# Designing a Binder for a Head-Tail Adaptor Protein

The target is a head-tail adaptor protein from Paenibacillaceae, and the chain shown may be only one domain of it. Proteins of this family help join the head of a tailed phage to its tail. The binder is a minibinder, a small single chain of 87 residues built from strands and helices.

Everything said here about structure or binding comes from computer prediction; nothing has been measured at the bench.

Target sequence: MTKGCCTDSNVLKPSELNRKITIEEVTNTVDAEGVFVESWATFAVLRAARNPLSGREFFEAAAINAEKTVKYRVRYRKGLLPNMRLTDALDGRIYNIRAVLDDYYGDRTQTHLMCEVLEDGQ

Starting binder sequence: SEYSQNLYTRINGKTFKIKLPKGTEAAPIYFDDDYSAFLLKLGDKYRILIVDKKGNSYIFPIKSKDEIVKKTYKERKELIKELIKNQ

Here is the predicted structure of the unmutated complex.
């Protein structure tokens, strides 16, 4: 009776994972002048589905700025945090991760990354 | 339940973890150096989640998503301040 409610509907299919994203985390080093310098190191390279915030009434209608706010969906995994950033290989843009919902549907199928495109001065 | 959904958000360089009921959808509605705010949907019920820079979280029920989606960014900021002030 409930067998079909959670089976294949929330699992990301390979055809949906059409973006290659590189997720980076900050490391801190000390430069020759004794100043702490933020450096970015690769945390993971993942396949993702990209949702522009257009086309989904709930998410688009609530979004702060649809042109600058993008959702990336990956297969469920722990450890993704909003102190990371991602680069989308298709558009070459860097995105700040502002929020992560680690188990979006509560069934360990998808992790969602709520991102803002990085602009000069960020 | 055995598993909770976690929302992580960064405010002013600090990351906070908020546990949400299973099946909760979230959309960002406001970000600055003092707050992260989200419209939450669980079933047909809408709520506003506000996280402040100290890591306190607040959840307020609303009657419909229109109470947020029709507001400008400035109006969302003012609503957030008002909701927190009344706590």
């Amino acid at each position: 009776m409930t067998k079909g409610c959670c089976t294949d509907s929330n699992v990301l299919k390979p055809s949906e994972l059409n973006r290659k994203i590189t997720i980076e985390e900050v490391t801190n080093t000390v430069d020759a002048e004794g100043v702490f310098v933020e450096s970015w190191a690769t945390f993971a390279v993942l396949r993702a589905a990209r949702n522009p915030l257009s086309g989904r009434e709930f998410f688009e209608a609530a979004a702060i700025n649809a042109e600058k706010t993008v959702k990336y969906r990956v297969r469920y995994r722990k450890g993704l945090l909003p102190n990371m950033r991602l680069t989308d290989a298709l558009d070459g843009r860097i995105y700040n991760i502002r929020a992560v919902l680690d188990d979006y549907y509560g069934d360990r199928t998808q992790t969602h990354l709520m991102c803002e495109v990085l602009e000069d001065g960020q | 339940s055995e598993y909770s959904q976690n929302l992580y958000t960064r405010i002013n360089g600090k990351t906070f973890k908020i546990k949400l009921p299973k099946g909760t959808e979230a959309a960002p509605i406001y970000f600055d150096d003092d707050y992260s705010a989200f419209l939450l949907k669980l079933g047909d019920k809408y709520r506003i989640l506000i996280v402040d820079k100290k890591g306190n979280s607040y959840i307020f029920p609303i009657k419909s998503k229109d109470e947020i989606v029709k507001k400008t960014y400035k109006e969302r900021k003012e609503l957030i301040k008002e909701l927190i002030k009344n706590q």

The site on the target has three parts. A helix offers F58 and F59, two large aromatic residues, with the small A61 and A62 beside them and the acidic E57 at the edge. Next to it lies a strand, R98 to L101, whose backbone can pair with a strand from a partner; K71 and M114 sit on other strands. Around these run loops: I64 after the helix, L80 to N83, and D102 to G106. The site is therefore greasy in the middle, with charged and polar groups around it.

The starting binder lays its first strand (Q5 to R10) along the target's R98 to D102. Its third and fourth strands cover the target's phenylalanines, and its helices reach A61, A62 and I64. Each trial below changes one binder residue in the working design, meaning the best design so far. Before reading each outcome, try to guess it.

## Trial 1: L7P

L7 sits in the binder's first strand, where its side chain packs against the target's L101. The mutation puts proline there.

L7P is predicted to render the binder less potent at binding the target than the working design, so leucine stays. P7 still touches L101, but the neighboring N6 loses its backbone pairing with the target's D102 and a side-chain hydrogen bond to the same residue. A likely reason is that proline, which is rigid and has no backbone N-H, disturbs the strand.

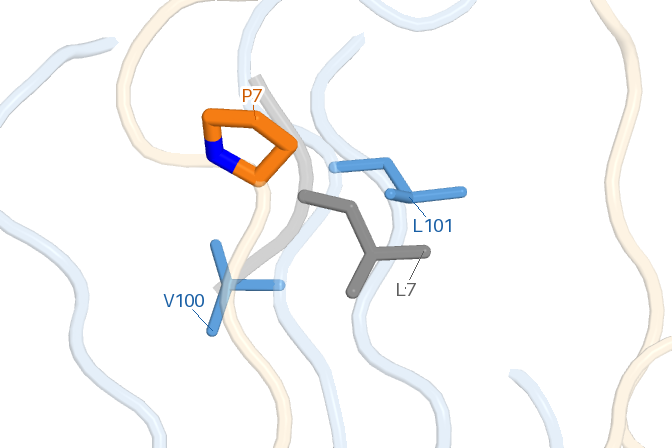
Close-up of L7P, with the old side chain in gray, the new one in orange, and the target's V100 and L101 in blue. These views use one predicted model apiece and draw its polar contacts as dashes; a bond that most other predictions lack is treated as absent in the text.

## Trial 2: A26I

A26 is in the binder's third strand. Its small side chain only grazes the target's F58, F59, Y104 and M114. The mutation makes it isoleucine, larger and still greasy.

If A26I is engineered into this binder, the model expects the target to find it an unchanged partner, and the working design stays as it was. I26 packs firmly on L101 and M114. Meanwhile the binder's Q5 loses a hydrogen bond to the backbone of Y104, and E25 loses its packing on Y104. Perhaps the new greasy contact and these losses roughly cancel.

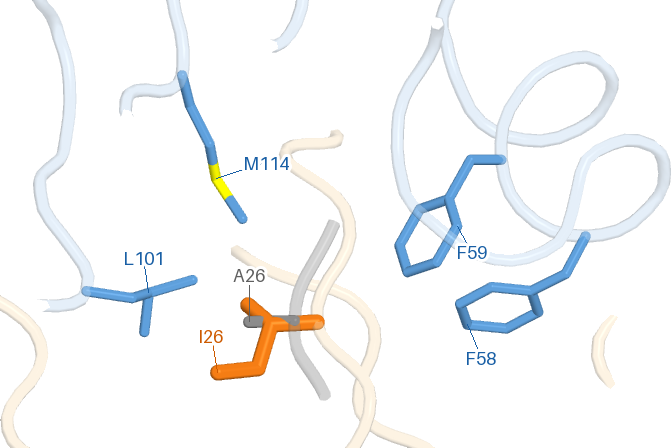
Close-up of A26I, with the target's F58, F59, L101 and M114 drawn.

## Trial 3: Y8Q

Y8 is in the middle of the first strand. Its ring packs on the target's L81, P82, V100 and D102, while its backbone pairs with that of V100. The mutation swaps the large aromatic for glutamine, which is smaller and polar.

With Y8Q, the binder is predicted to bind the target more tightly, and the mutation is carried forward into the working design. Q8 keeps the backbone pairing and the contact with P82 but gives up the other packing. Nearby, the binder's Q5 now packs on Y104, L7 on A99 and K22 on Y105. The contacts do not fully explain the gain, since position 8 itself touches less than before.

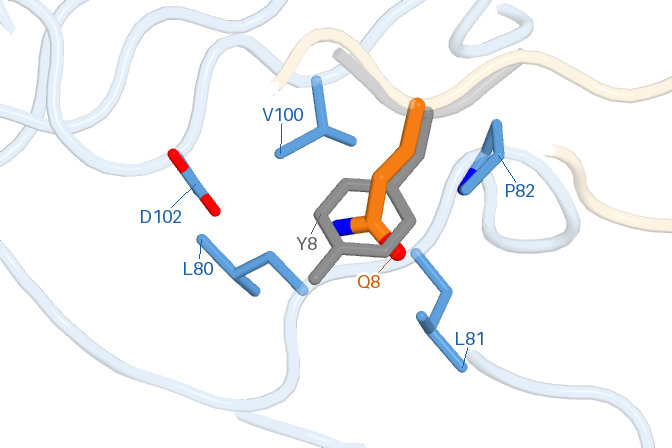
Close-up of Y8Q, with the target's L80, L81, P82, V100 and D102 drawn.

## Trial 4: A26R

Position 26 returns, now with arginine. In the working design A26 lies lightly against the target's F58, F59, L101 and M114.

A26R is predicted to render the binder less potent at binding the target, so alanine stays. This happens even though R26 packs on L101 and its side chain hydrogen-bonds to the backbone of D102, D103 and Y104. The binder's Q5, L7 and K22 lose packing on Y104, A99 and Y105. A plausible reason is the cost of placing a positive charge in greasy surroundings; isoleucine, with no charge, was predicted to be neutral here.

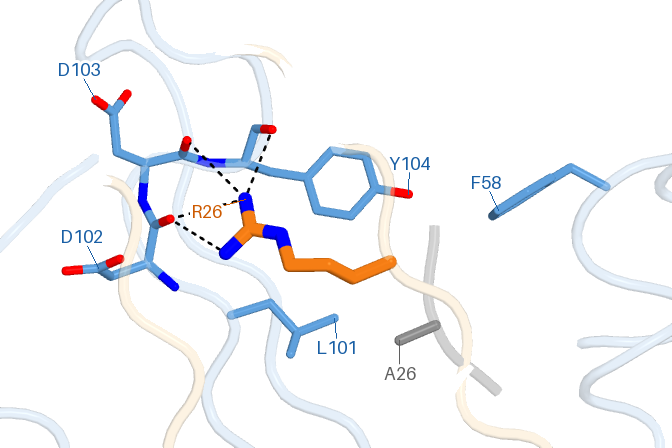
Close-up of A26R, with the target's F58, L101, D102, D103 and Y104 drawn.

## Trial 5: Y30F

Y30, in the third strand, makes only slight contact with the target's I64. The mutation to phenylalanine removes a hydroxyl group and keeps the ring.

If Y30F is engineered into this binder, the target is predicted to find it an unchanged partner; the working design keeps tyrosine. F30 has no lasting contact with the target. That fits the result: there was little contact here to lose.

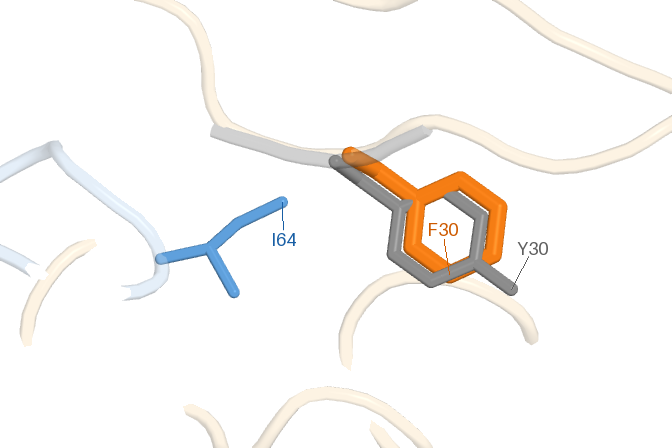
Close-up of Y30F, with the target's I64 drawn.

## Trial 6: F31W

F31, next along the third strand, packs on the target's R98. The mutation brings in tryptophan, a larger aromatic.

With F31W, the binder is predicted to bind the target just as tightly, and F31 stays. W31 keeps R98 and adds packing on E116. Since both side chains are aromatic and both cover R98, the swap may simply preserve the main contact.

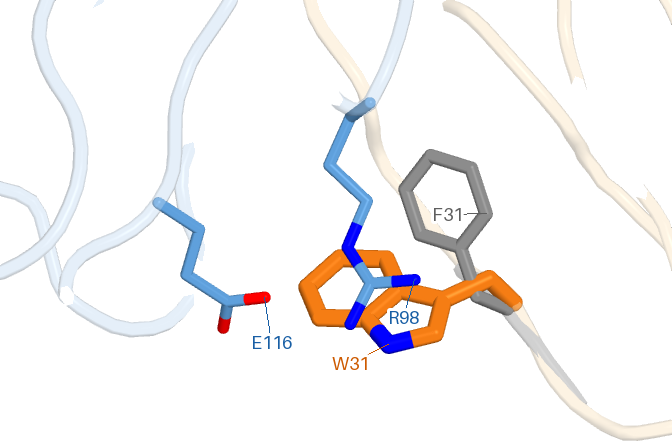
Close-up of F31W, with the target's R98 and E116 drawn.

## Trial 7: L40Y

L40 is in the binder's fourth strand and only brushes the target's F58. The mutation replaces it with tyrosine, which is bulkier and carries a hydroxyl.

L40Y is predicted to render the binder much less potent at binding the target, a large drop, and the working design keeps leucine. Y40 makes no steady contact with the target, but so little was there before that lost contact cannot account for the size of the effect. Perhaps L40 matters more to the binder's own packing, where a bulky ring would fit poorly.

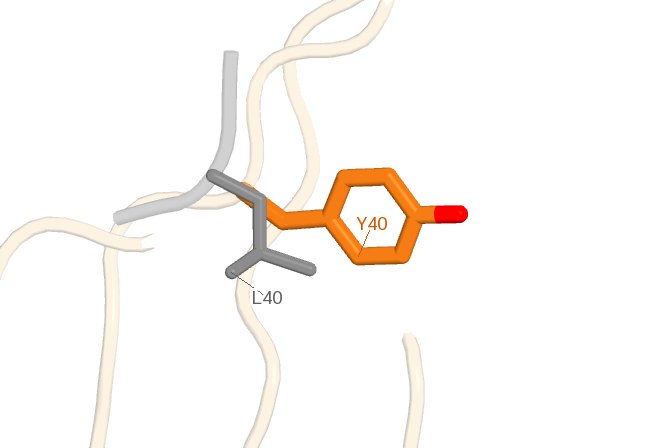
Close-up of L40Y; no target residue is close enough to be drawn.

## Trial 8: Y3T

Y3 lies in the loop before the first strand. In the starting binder it packed on the target's R108, but in the working design it has no steady contact. The mutation to threonine makes it much smaller.

If Y3T is engineered into this binder, the target is predicted to find it a looser partner, so tyrosine stays. T3 has no steady contact either, and no other contact changes. The interface offers no explanation.

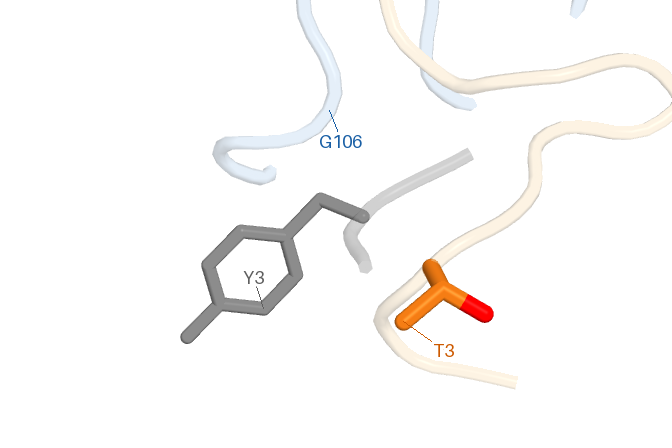
Close-up of Y3T, with the target's G106 drawn.

## Trial 9: Y73K

Y73 is on the binder's second helix and packs on the target's I64. The mutation exchanges its ring for lysine's long, charged chain.

With Y73K, the binder is predicted to bind the target just as tightly, and Y73 stays in the working design. K73 still packs on I64. The greasy part of lysine's chain can probably stand in for the ring.

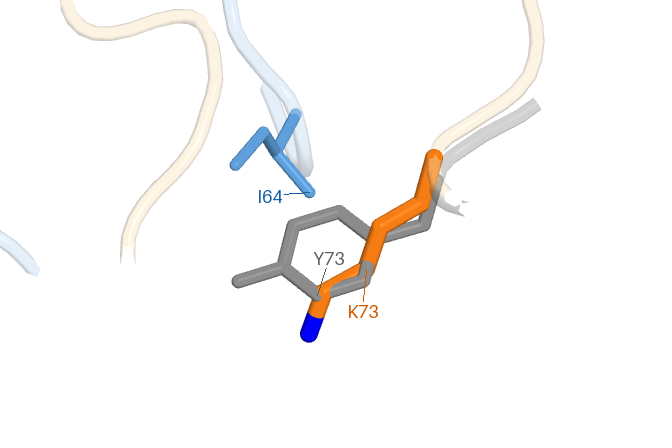
Close-up of Y73K, with the target's I64 drawn.

## Trial 10: L40I

Position 40 is tried again, this time with isoleucine, which has the same size and greasiness as leucine but a different shape. L40 still only brushes the target's F58.

L40I is predicted to render the binder equally potent at binding the target, and leucine is kept. I40 brushes F58 in the same way. Set beside tyrosine's large predicted loss, this suggests the position wants a medium-sized greasy side chain.

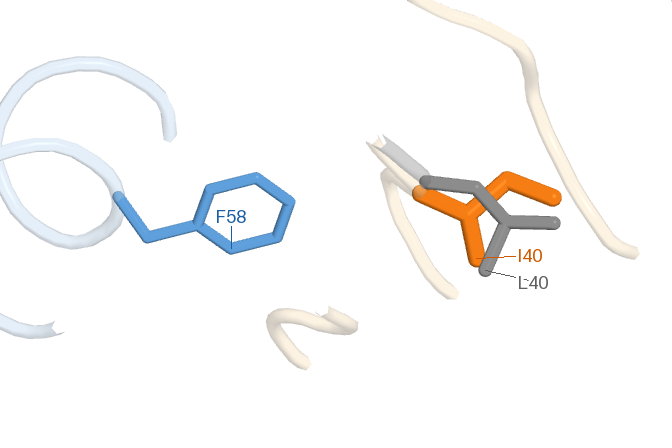
Close-up of L40I, with the target's F58 drawn.

## Trial 11: Y3Q

Back in the loop, Y3 still has no steady contact with the target. The mutation makes it glutamine, which is polar and flexible.

If Y3Q is engineered into this binder, the target is predicted to find it an unchanged partner; Y3 stays. Q3 makes only a glancing contact with the target's G106. Losing the aromatic ring is evidently not enough, by itself, to weaken the prediction.

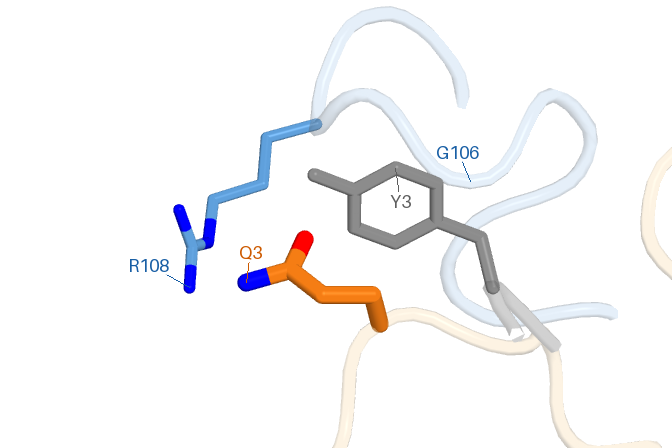
Close-up of Y3Q, the old binder laid onto the new pose, with the target's G106 and R108 drawn.

## Trial 12: L7F

L7 now packs on both A99 and L101 of the target. The mutation to phenylalanine keeps it greasy but adds a bulky ring.

With L7F, the binder is predicted to bind the target less tightly, and leucine remains in the working design. F7 holds both contacts, and the binder's Q8 and R10 gain hydrogen bonds to the backbone of L80 and I97. However, A27 loses its packing on F58, and K65 loses its salt bridge with E57. The ring may be too large for this spot, pushing other parts of the binder out of place.

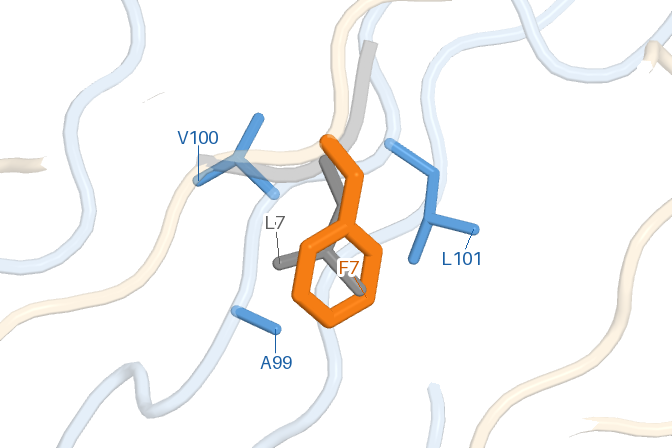
Close-up of L7F, with the target's A99, V100 and L101 drawn.

## Trial 13: Y3I

The loop residue Y3, still without steady target contact, becomes isoleucine, greasy but without a ring.

Y3I is predicted to render the binder less potent at binding the target, so the working design keeps tyrosine. I3 only grazes the target's G106. On the binder's helices, K65 loses its salt bridge with E57 and Y73 its packing on I64. Why a loop change should affect them is not clear from the contacts.

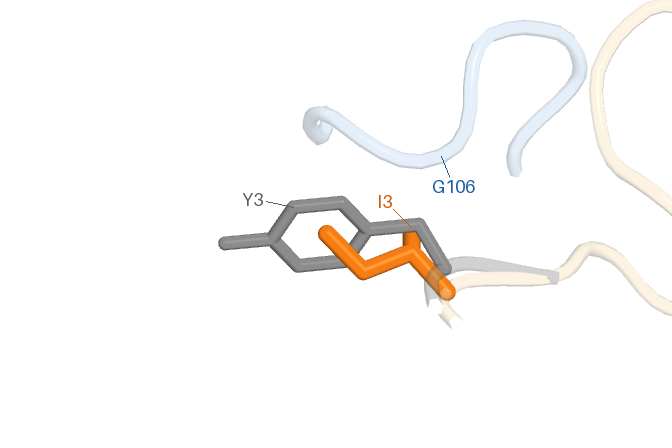
Close-up of Y3I, with the target's G106 drawn.

## Trial 14: E25D

E25, in the third strand, packs on the target's F58 and Y104. The mutation to aspartate keeps the negative charge on a side chain one carbon shorter.

If E25D is engineered into this binder, the target is predicted to find it a tighter partner. The mutation is carried forward, joining Y8Q in the working design. D25 keeps both packing contacts and forms a salt bridge with the target's K71, while the binder's R76 gains packing on I64. The pairing of opposite charges is a likely source of the gain.

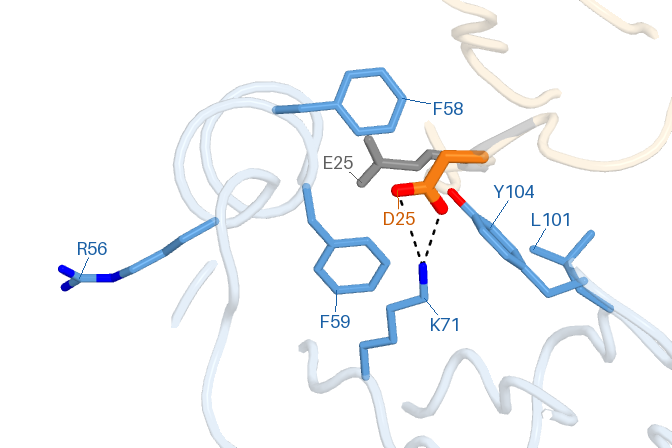
Close-up of E25D, with the target's R56, F58, F59, K71, L101 and Y104 drawn.

## Trial 15: F31K

F31 again packs on the target's R98. This mutation puts lysine, a positive charge, beside a positive arginine.

With F31K, the binder is predicted to bind the target just as tightly, and phenylalanine stays. K31 still packs on R98 despite the like charges. The binder's Y30, through its backbone, and S36 each gain a hydrogen bond to R98, which may offset the repulsion.

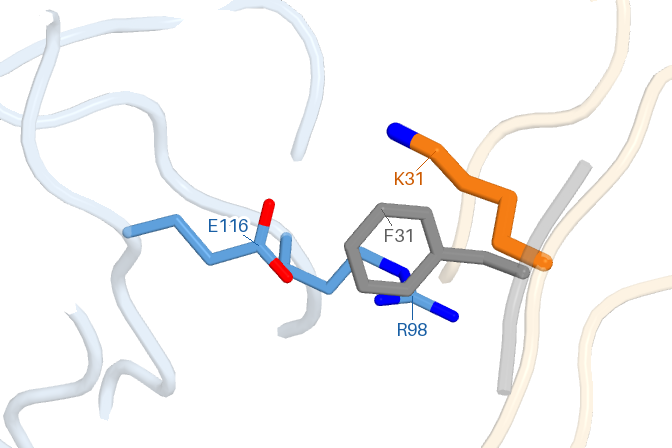
Close-up of F31K, with the target's R98 and E116 drawn.

## Trial 16: F31M

The same F31, packed on R98, becomes methionine: greasy and flexible, with no ring.

F31M is predicted to render the binder equally potent at binding the target, and F31 is kept. M31 packs on R98 as before. The binder's L39 gains packing on A62, while T9 loses its hydrogen bond to the backbone of R98 and R76 its contact with I64. An aromatic ring does not seem essential here.

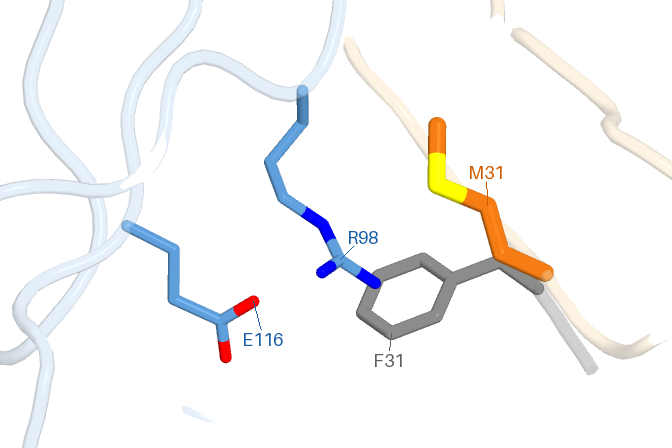
Close-up of F31M, with the target's R98 and E116 drawn.

## Trial 17: F38Y

F38, in the fourth strand, packs on the target's A99 and M114. The mutation to tyrosine adds a hydroxyl to the ring.

If F38Y is engineered into this binder, the target is predicted to find it an unchanged partner, and the working design keeps F38. Y38 holds A99 but loses M114, and the binder's T9 loses its hydrogen bond to the backbone of R98. The contacts alone would suggest a small loss, yet none is predicted.

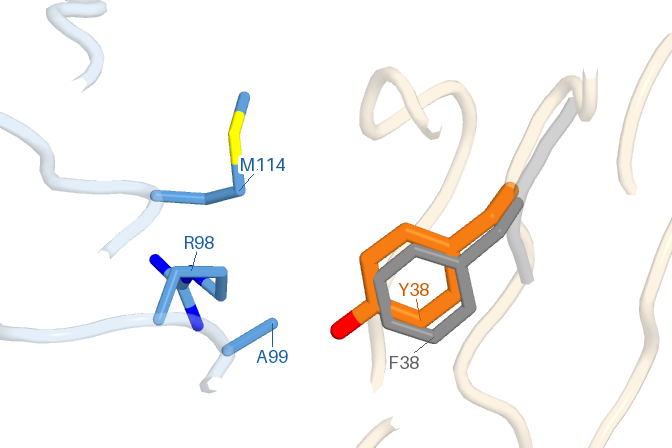
Close-up of F38Y, with the target's R98, A99 and M114 drawn.

## Trial 18: F31Y

F31, on R98, now becomes tyrosine, which keeps the ring and adds a polar group.

With F31Y, the binder is predicted to bind the target just as tightly, so phenylalanine stays. Y31 packs on R98 and also hydrogen-bonds to the target's E116. The extra bond brings no predicted gain, perhaps because its benefit is offset by the cost of taking polar groups out of water.

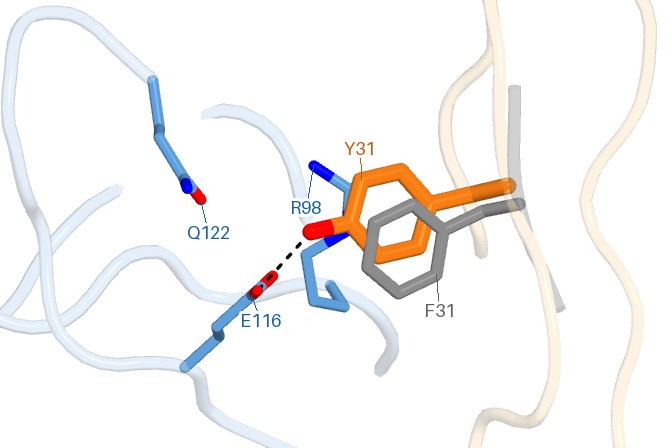
Close-up of F31Y, with the target's R98, E116 and Q122 drawn.

## Trial 19: V69T

V69, on the binder's first helix, packs on the target's A61 and A62. The mutation to threonine keeps the size similar but adds a hydroxyl.

V69T is predicted to render the binder equally potent at binding the target, and valine stays. T69 keeps A61 and loses A62. The similar size of the two side chains may explain why so little changes.

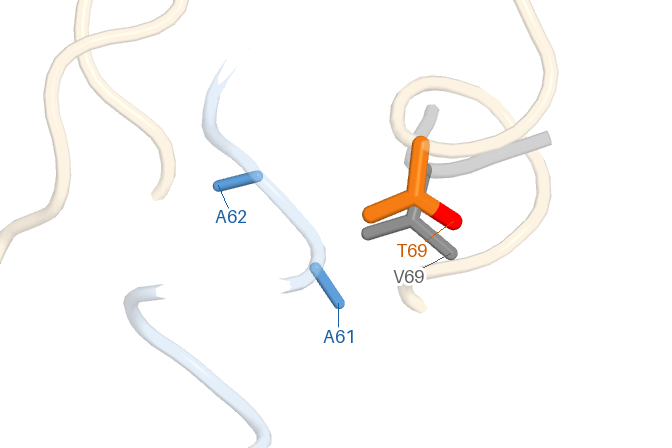
Close-up of V69T, with the target's A61 and A62 drawn.

## The best design

The best design overall is the starting binder with two mutations, Y8Q and E25D. It is predicted to bind far more tightly than the starting binder, though whether it binds at all remains untested.

Final binder sequence: SEYSQNLQTRINGKTFKIKLPKGTDAAPIYFDDDYSAFLLKLGDKYRILIVDKKGNSYIFPIKSKDEIVKKTYKERKELIKELIKNQ

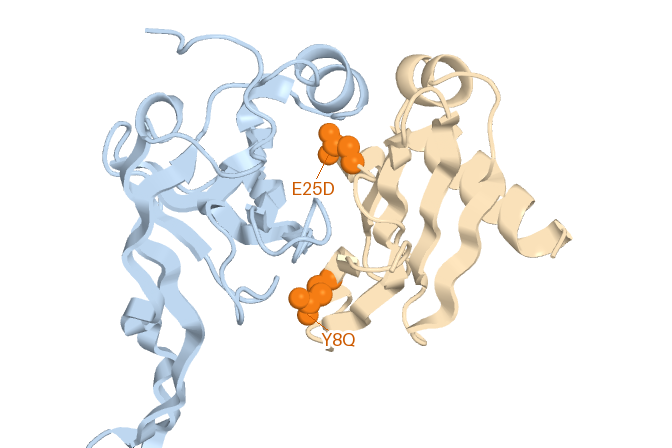
The whole final complex, target in pale blue and binder in pale orange, with the side chains that differ from the start shown as orange spheres.

## What this target wants from a binder

The predictions favor a first strand that runs along the target's R98 to D102. In the final model N6 and Q8 pair their backbones with D102 and V100. Position 7 calls for leucine: proline and phenylalanine both kept its contact with L101, yet both were predicted to be worse. At position 8, glutamine is favored over tyrosine, so more packing is not always better.

Position 25 favors a short acidic side chain that can meet K71 while resting on F58 and Y104. Beside it, position 26 accepts alanine or isoleucine, but the predictions disfavor arginine, whose several hydrogen bonds did not rescue it.

Position 40 wants leucine or isoleucine and should not be given tyrosine, although it hardly touches the target. A residue can matter without being a major contact.

Other positions are forgiving. Position 31 covers R98 equally well, by prediction, with phenylalanine, tryptophan, tyrosine, methionine or lysine. Single swaps at 30, 38, 69 and 73 were also predicted to be neutral. Position 3 gives no simple rule: tyrosine and glutamine come out level, threonine and isoleucine worse.

The final model also has A27, P28, L39, K41 and Y46 covering the target's F58, F59 and M114, and K65 paired with E57. None of these was varied, so their importance is inferred from contacts alone.

In short, the predictions favor keeping the strand pairing, fitting modest greasy side chains to the middle of the site, and placing a negative charge near K71. They advise against proline or extra bulk at position 7, and against a positive charge at position 26.